# Shaping a helical minibinder against ribosome-binding factor A

The target was ribosome-binding factor A from Eubacteriales: MSYQRAERIAEEIKRELSDILRSHVRDPRITEMVSVVKVEVSKDLRHAKIYVSVLGDKEEKQKTMEGLDRATGFIRKELGQRLGLRYVPEIRFILDESIEYSIHIAQKIEELKKKEQDENQ

The starting binder had 70 residues: QSVIAQQFMGYAELALSQAETLEAKLIEIRRLIRFLKRKIREDPGDEDLKANLRYFKQLFRETKEAIAAQ

Backbone model:
Amino acid sequence: MSYQRAERIAEEIKRELSDILRSHVRDPRITEMVSVVKVEVSKDLRHAKIYVSVLGDKEEKQKTMEGLDRATGFIRKELGQRLGLRYVPEIRFILDESIEYSIHIAQKIEELKKKEQDENQ
Amino acid sequence: QSVIAQQFMGYAELALSQAETLEAKLIEIRRLIRFLKRKIREDPGDEDLKANLRYFKQLFRETKEAIAAQ
Repeated sequence: MSYQRAERIAEEIKRELSDILRSHVRDPRITEMVSVVKVEVSKDLRHAKIYVSVLGDKEEKQKTMEGLDRATGFIRKELGQRLGLRYVPEIRFILDESIEYSIHIAQKIEELKKKEQDENQ
Repeated sequence: QSVIAQQFMGYAELALSQAETLEAKLIEIRRLIRFLKRKIREDPGDEDLKANLRYFKQLFRETKEAIAAQ
């Protein structure tokens, strides 16, 4: 049952953390465009990996991730209050760049299509 | 279509898909509009960002009306 409990806790963390980031964090470094992609909770329920997507250039993403790291204590406190957990997992923020890969691939495809059209004239 | 405009659309889809209420959706749309206005100020020639801004302004109005109709 621990894997079902870990998945349930991960879903609860994802929901509550999305709200915390949306409405309750006032650190200027964290208020950049951040969305929770997924949450993975360890089987022993002690650790959580929080995958986030950040909209911005490289510098804006770096500042956001630094802000999230500094706010870990505040965020864990908020999660503990909202979830009513005796023990809140230690959290770690990880930047998810998968959306950017899809856009990049689409651009390369469009460039190839335009090159083929120009060459056929 | 600029890289930031394409990144924006991917991000917006993710963020809106995770908003479980119309109120949460409205908050996300407001944030997205604020981002677009800032980026347009930084690069006034980016027509893709301007098109995105027009779309999300309309979406904001529609979402606000949907909340009022509850």

The binder's first helix lay across the target's strands, near Ser35 and Ser53, and reached the target helix carrying Glu100 and Ile103. Its second helix ran past target Arg22, Glu32, Met33 and Glu60. Both helices touched target Leu55.

All structures and binding effects were evaluated in silico, not measured. Each step introduced mutations into the incumbent, the best binder up to that point.

## The surface around target Met33 and Leu55

Step 1 put serine in place of Tyr11, which lay against target Met33, Val34, Ser35, Ser53 and Leu55 and hydrogen-bonded to the Val34 backbone. Predicted affinity decreased, and the starting design remained the incumbent. Of those partners, serine kept only Leu55, suggesting that it was too small to cover the patch beneath the ring.

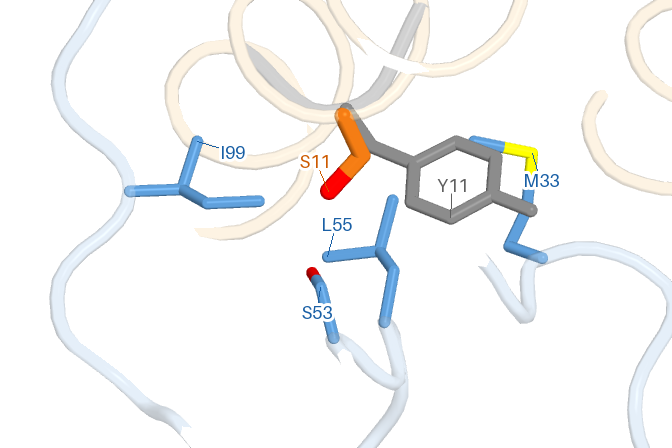
Serine (orange) in place of Tyr11 (gray), with target Met33, Ser53, Leu55 and Ile99 (blue) and the old binder laid onto the new pose. Dashes in these pictures mark polar contacts in a single prediction; the description keeps to bonds found in a majority of the models.

Step 2 combined tyrosine in place of Gln7 with asparagine in place of Ala15. The glutamine had touched target Leu55 and Glu100 and hydrogen-bonded to the Gly56 backbone, while the alanine grazed target Ser35. A large predicted loss followed. The variant could not be placed reliably on the target, so no contacts could show which enlargement was responsible.

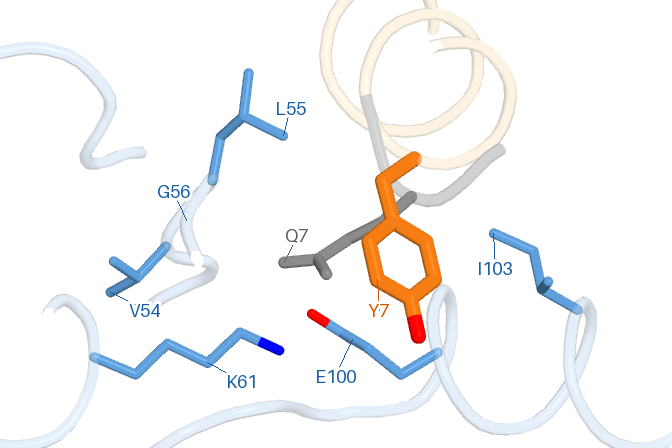
Tyrosine in place of Gln7, with target Leu55, Gly56 and Glu100.

Step 3 tried histidine in place of Phe8, which rested on target Leu55, and leucine in place of Ala19, a loop residue that brushed target Arg22. The pair was predicted to destabilize the complex greatly. No dependable binding arrangement emerged, leaving the cause unresolved.

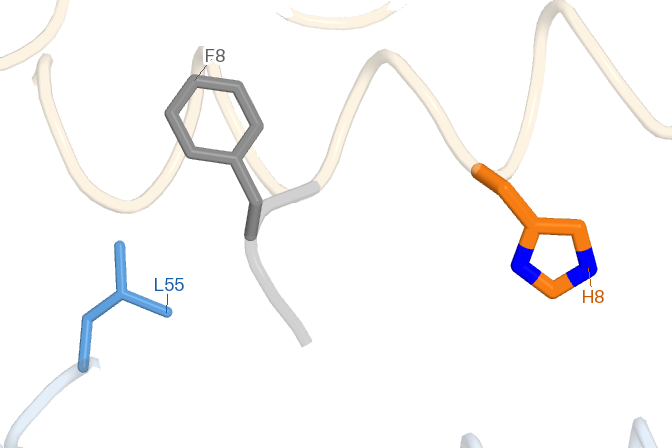
Histidine in place of Phe8 beside target Leu55, with the variant laid onto the earlier pose.

Step 4 put phenylalanine in place of Ile4, at the fringe of target Leu55, and aspartate in place of Leu32, which leaned on target Met33. The result was a predicted loss. The phenylalanine settled against Leu55, but the aspartate scarcely reached Met33, and binder Tyr11 also lost its packing there. A carboxylate was plausibly a poor neighbor for the nonpolar methionine, although neither mutation was isolated.

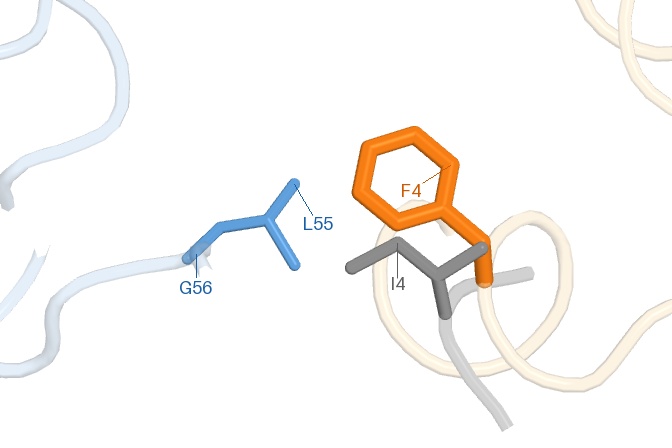
Phenylalanine in place of Ile4, with target Leu55 and Gly56.

## The target's strands and flanking helices

Step 5 introduced methionine in place of Gly10 and serine in place of Ala15, which had only skimmed target Ile99 and Ser35, respectively. Predicted affinity was essentially unchanged, so neither was kept. The methionine reached target Ile99 and Ile103, and the serine stayed peripheral. Elsewhere, a salt bridge to target Glu32 formed and one to Arg15 disappeared, so gains and losses may have cancelled.

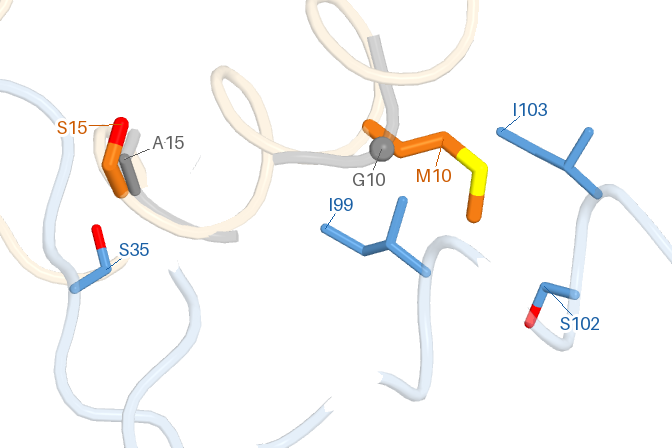
Methionine in place of Gly10 and serine in place of Ala15, with target Ser35, Ile99 and Ile103.

Step 6 paired asparagine in place of Leu14, which sat against target Ser35, with valine in place of Phe35, which covered target Met33 and Leu55. Predicted affinity decreased sharply, and the binder's placement became uncertain. Removing nonpolar surface from both helices at once may have left too little to seat them.

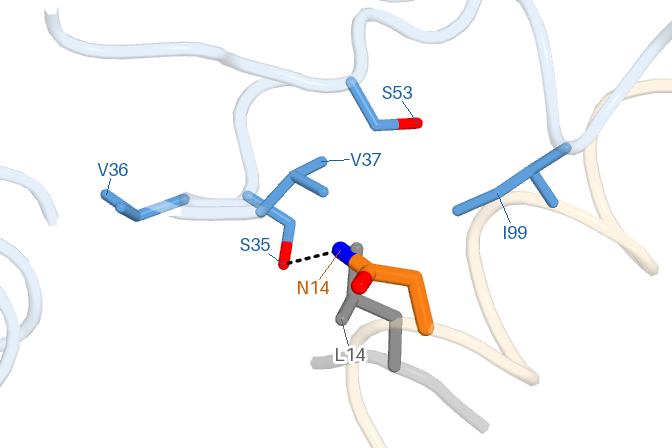
Asparagine in place of Leu14, with target Ser35, Val36 and Val37.

Step 7 tested lysine in place of Gln7, the neighbor of target Leu55, Gly56 and Glu100. This was predicted to destabilize the complex. Lysine lost the backbone hydrogen bond and kept only a glancing contact with Leu55. Its positive charge may also have been unwelcome near target Lys61.

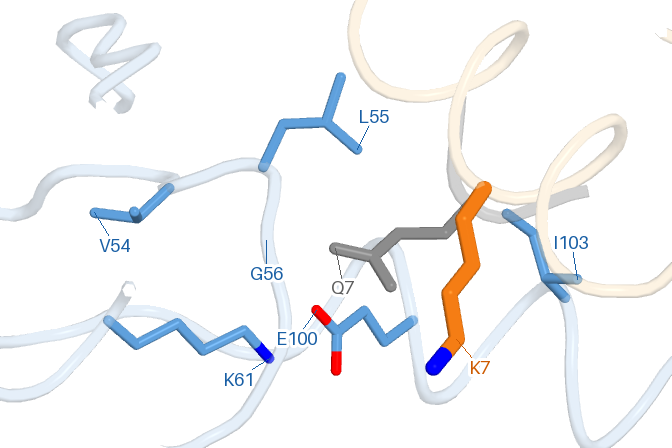
Lysine in place of Gln7, with target Leu55, Lys61 and Glu100.

Step 8 put serine in place of Gln18, which hydrogen-bonded to the backbone of target Val36, and tryptophan in place of Ala24, which lay against target Arg22. A predicted loss resulted. Serine found no lasting partner, tryptophan only grazed target Ser18 and Arg22, and binder Ile27 lost its contact with that arginine. Serine was probably too short, and tryptophan perhaps too bulky to settle.

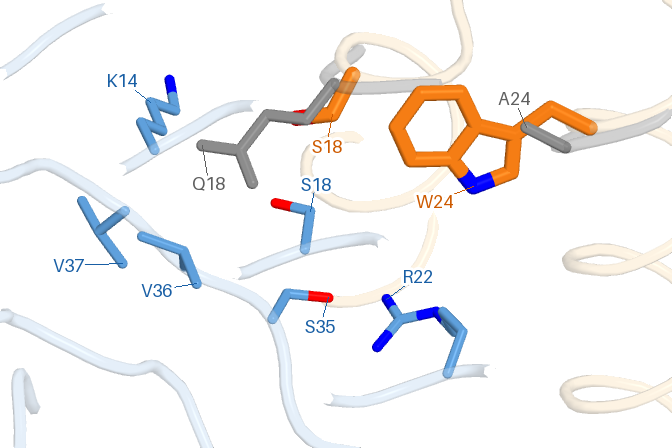
Serine in place of Gln18 and tryptophan in place of Ala24, with target Ser18, Arg22 and Val36.

Step 9 tried phenylalanine in place of Tyr11, removing the hydroxyl from the ring that spanned target Met33 to Ser35, Ser53 and Leu55. Predicted affinity held roughly level, and the incumbent stayed. Phenylalanine lost the hydrogen bond to target Val34 but preserved the packing and added target Val54. Set beside the serine variant, this suggested that the ring mattered more than its hydroxyl.

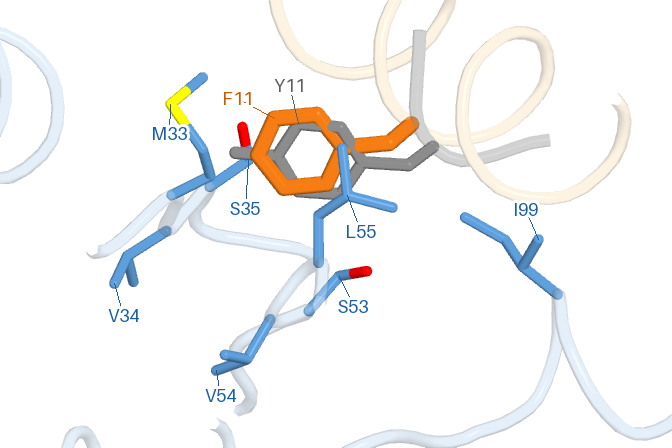
Phenylalanine in place of Tyr11, with target Met33, Val34, Val54 and Leu55.

Step 10 combined isoleucine in place of Leu14, over target Ser35, with tryptophan in place of Ile27, against target Arg22. The predicted effect was about neutral, leaving the starting design as the incumbent. Isoleucine instead met target Val37 and Ile99, and tryptophan kept the arginine contact. Binder Gln7, Glu28 and Leu32 each lost some packing, so contact seemed to have been merely redistributed.

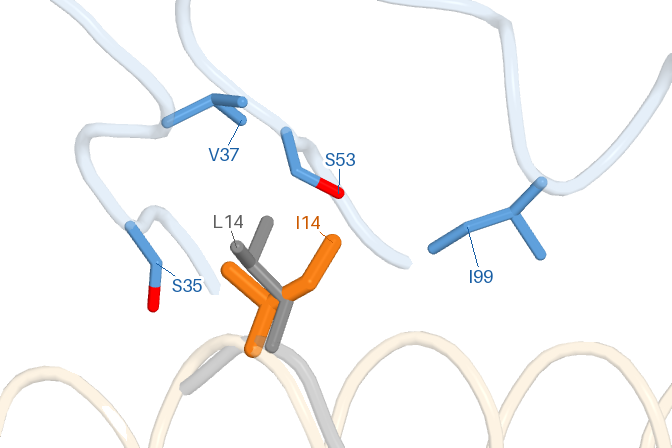
Isoleucine in place of Leu14, with target Ser35, Val37 and Ile99.

## The charged rim and the patch within it

Step 11 put glutamate in place of Gln7, changing the charge but hardly the shape beside target Leu55, Gly56 and Glu100. Predicted affinity increased, and this variant became the incumbent. Glutamate formed a salt bridge with target Lys61 and lay against Glu100 and Ile103, while binder Arg34 paired with target Glu32. These contacts apparently outweighed repulsion from Glu100, consistent with the opposite result for lysine.

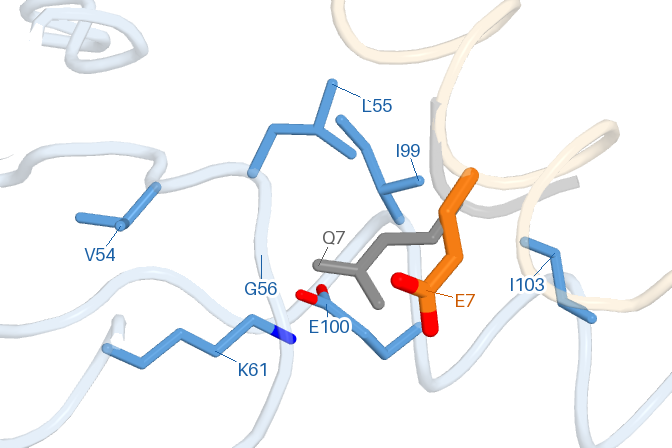
Glutamate in place of Gln7, with target Lys61, Glu100 and Ile103.

Step 12 introduced glutamate in place of Arg34 and glycine in place of Lys39, the salt-bridge partners of target Glu32 and Glu60, respectively. Together they gave a predicted loss. Neither replacement held a contact, and binder Arg38 also lost its bridge to Glu60. This acidic edge probably favored positive partners, though glycine could also have loosened the helix.

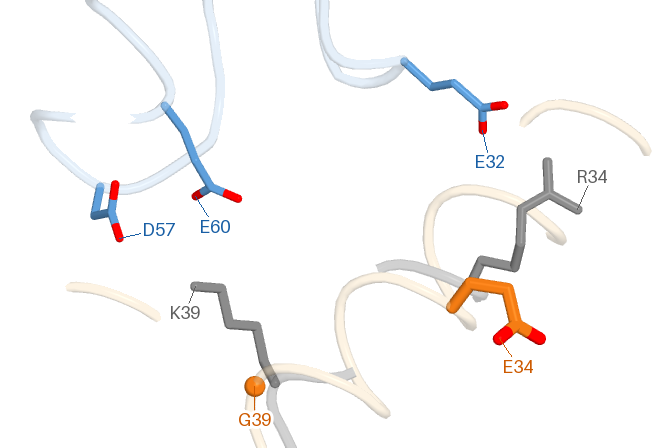
Glutamate in place of Arg34 and glycine in place of Lys39, with target Glu32, Asp57 and Glu60.

Step 13 tested glutamine in place of Tyr11, which still covered its patch and now hydrogen-bonded to target Ser35 and the Met33 and Val34 backbones. The predicted loss was large. Glutamine made hydrogen bonds to target Met33, Ser35 and Ser53 but no longer packed against Val34 or Ser35. Polar bonds from a flexible chain seemingly could not replace a broad, rigid ring.

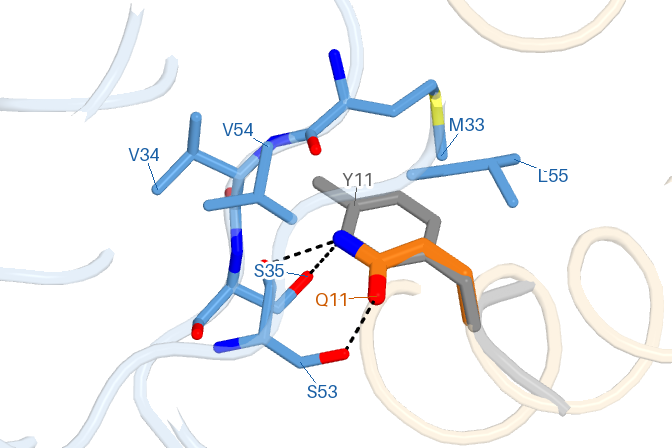
Glutamine in place of Tyr11, with target Met33, Ser35 and Ser53 and the old binder laid onto the new pose.

Step 14 put leucine in place of Glu7, which bridged to target Lys61 and touched Glu100 and Ile103, and valine in place of Phe8, which rested on target Leu55. The pair was predicted to stabilize the complex greatly, and both mutations entered the incumbent. Leucine kept the packing on Glu100 and Ile103, valine only brushed Leu55, and binder Leu14, Ala24 and Ile27 gained contacts. Nonpolar packing without like-charge repulsion may have been worth more than the salt bridge, but the smaller valine could also have let the helices resettle.

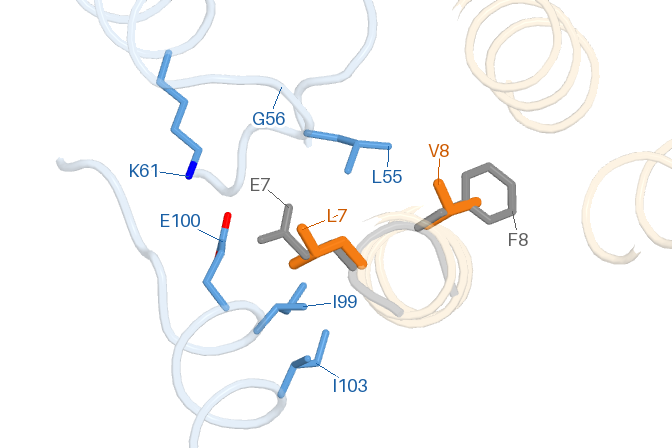
Leucine in place of Glu7 and valine in place of Phe8, with target Leu55, Lys61, Glu100 and Ile103.

Step 15 tried arginine in place of Tyr11, then in contact with target Met33, Val34, Ser35 and Leu55. Predicted affinity decreased steeply. Arginine retained hydrogen bonds to Met33 and Ser35 but gave up packing on Met33 and Val34. A long, charged chain was probably ill suited to a patch that had accommodated both aromatic residues.

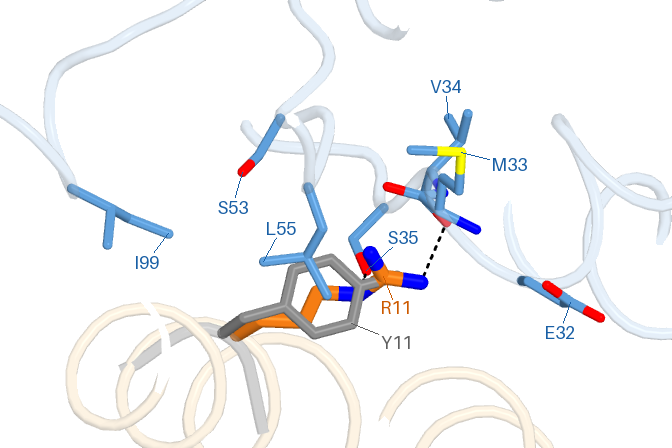
Arginine in place of Tyr11, with target Met33, Val34, Ser35 and Leu55.

Step 16 combined phenylalanine in place of Ile4, which skimmed target Leu55, with isoleucine in place of Leu32, which touched target Met33. The outcome was a predicted loss. Both new residues packed against those respective partners, but binder Tyr11 lost its packing and hydrogen bond with Met33. That packing had also vanished in step 4, so the shared phenylalanine may have shifted the first helix, though it was never tested alone.

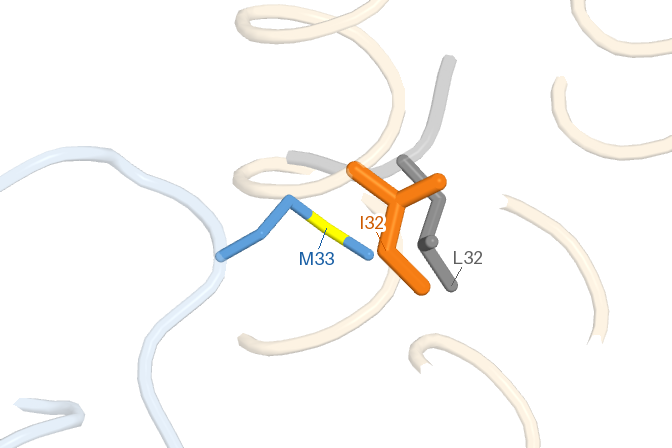
Isoleucine in place of Leu32, with target Met33.

## The helices bearing target Arg22 and Ile103

Step 17 put asparagine in place of Gln18 and lysine in place of Arg31. The glutamine by now only grazed target Lys14, Ser18, Arg22 and Val36. The arginine lay against target Arg22 and Glu32, bonding to the former's backbone and forming a salt bridge with the latter. A predicted gain made this variant the incumbent. Asparagine hydrogen-bonded to the Val36 backbone and, through its own backbone, to Arg22. Lysine kept the backbone bond and the Glu32 packing but not the salt bridge. The shorter amide plausibly fitted better, although the credit could not be divided.

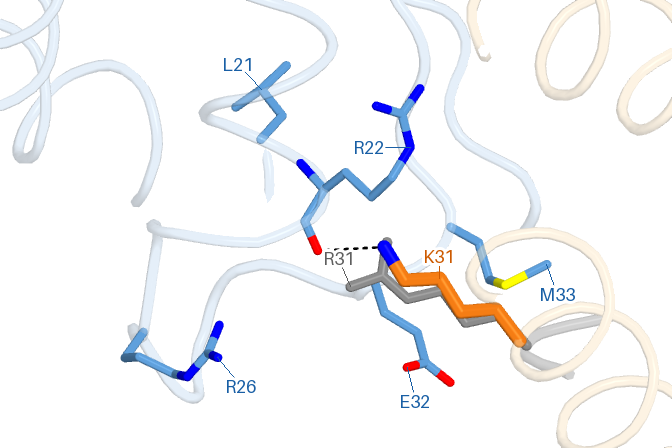
Lysine in place of Arg31, with target Arg22, Glu32 and Met33.

Step 18 introduced isoleucine in place of Gln6, which touched target Ile103, and glycine in place of Leu7, which lay against target Glu100 and Ile103. Predicted affinity decreased, and the incumbent stayed. Isoleucine maintained its contact, whereas glycine only skimmed target Leu55, Ile99 and Ile103. Lost packing and a more flexible helix were the likeliest explanations.

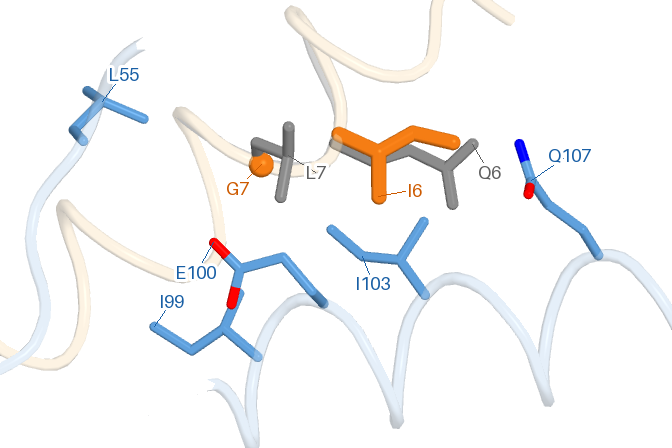
Isoleucine in place of Gln6 and glycine in place of Leu7, with target Leu55, Glu100 and Ile103.

## The whole interface

The best design was the variant from step 17, a large predicted gain over the start, with a confidently modelled interface. It carried leucine in place of Gln7, valine in place of Phe8, asparagine in place of Gln18 and lysine in place of Arg31.

Its sequence was: QSVIAQLVMGYAELALSNAETLEAKLIEIRKLIRFLKRKIREDPGDEDLKANLRYFKQLFRETKEAIAAQ

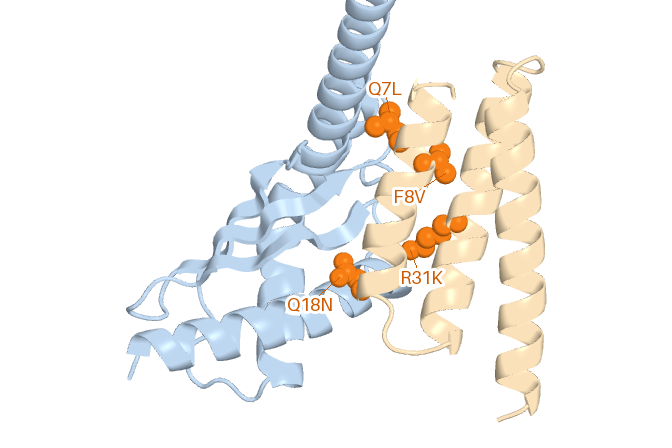
The final complex, with the target pale blue, the binder pale orange and side chains differing from the start as orange spheres.

The predictions favored an aromatic ring at binder position 11, over target Met33 to Ser35 and Leu55, supported by nonpolar residues at binder positions 14, 32 and 35. At position 7 they preferred leucine against target Glu100 and Ile103, in company with valine at position 8. Around this center they favored asparagine at 18 together with lysine at 31, both bonding to target backbone. The best design also kept complementary charges: binder Glu20 and Glu28 facing target Arg15 and Arg22, and binder Arg34 and Arg38 facing target Glu32 and Glu60.

The predictions disfavored small or flexible polar residues at position 11 and lysine at position 7. Paired mutations argued, less directly, against glycine at 7, phenylalanine at 4, aspartate at 32, stripping nonpolar surface from 14 and 35, and removing positive charge from 34 and 39. Extra bulk at the margins brought no predicted gain in the combinations tried, even when it made new contacts.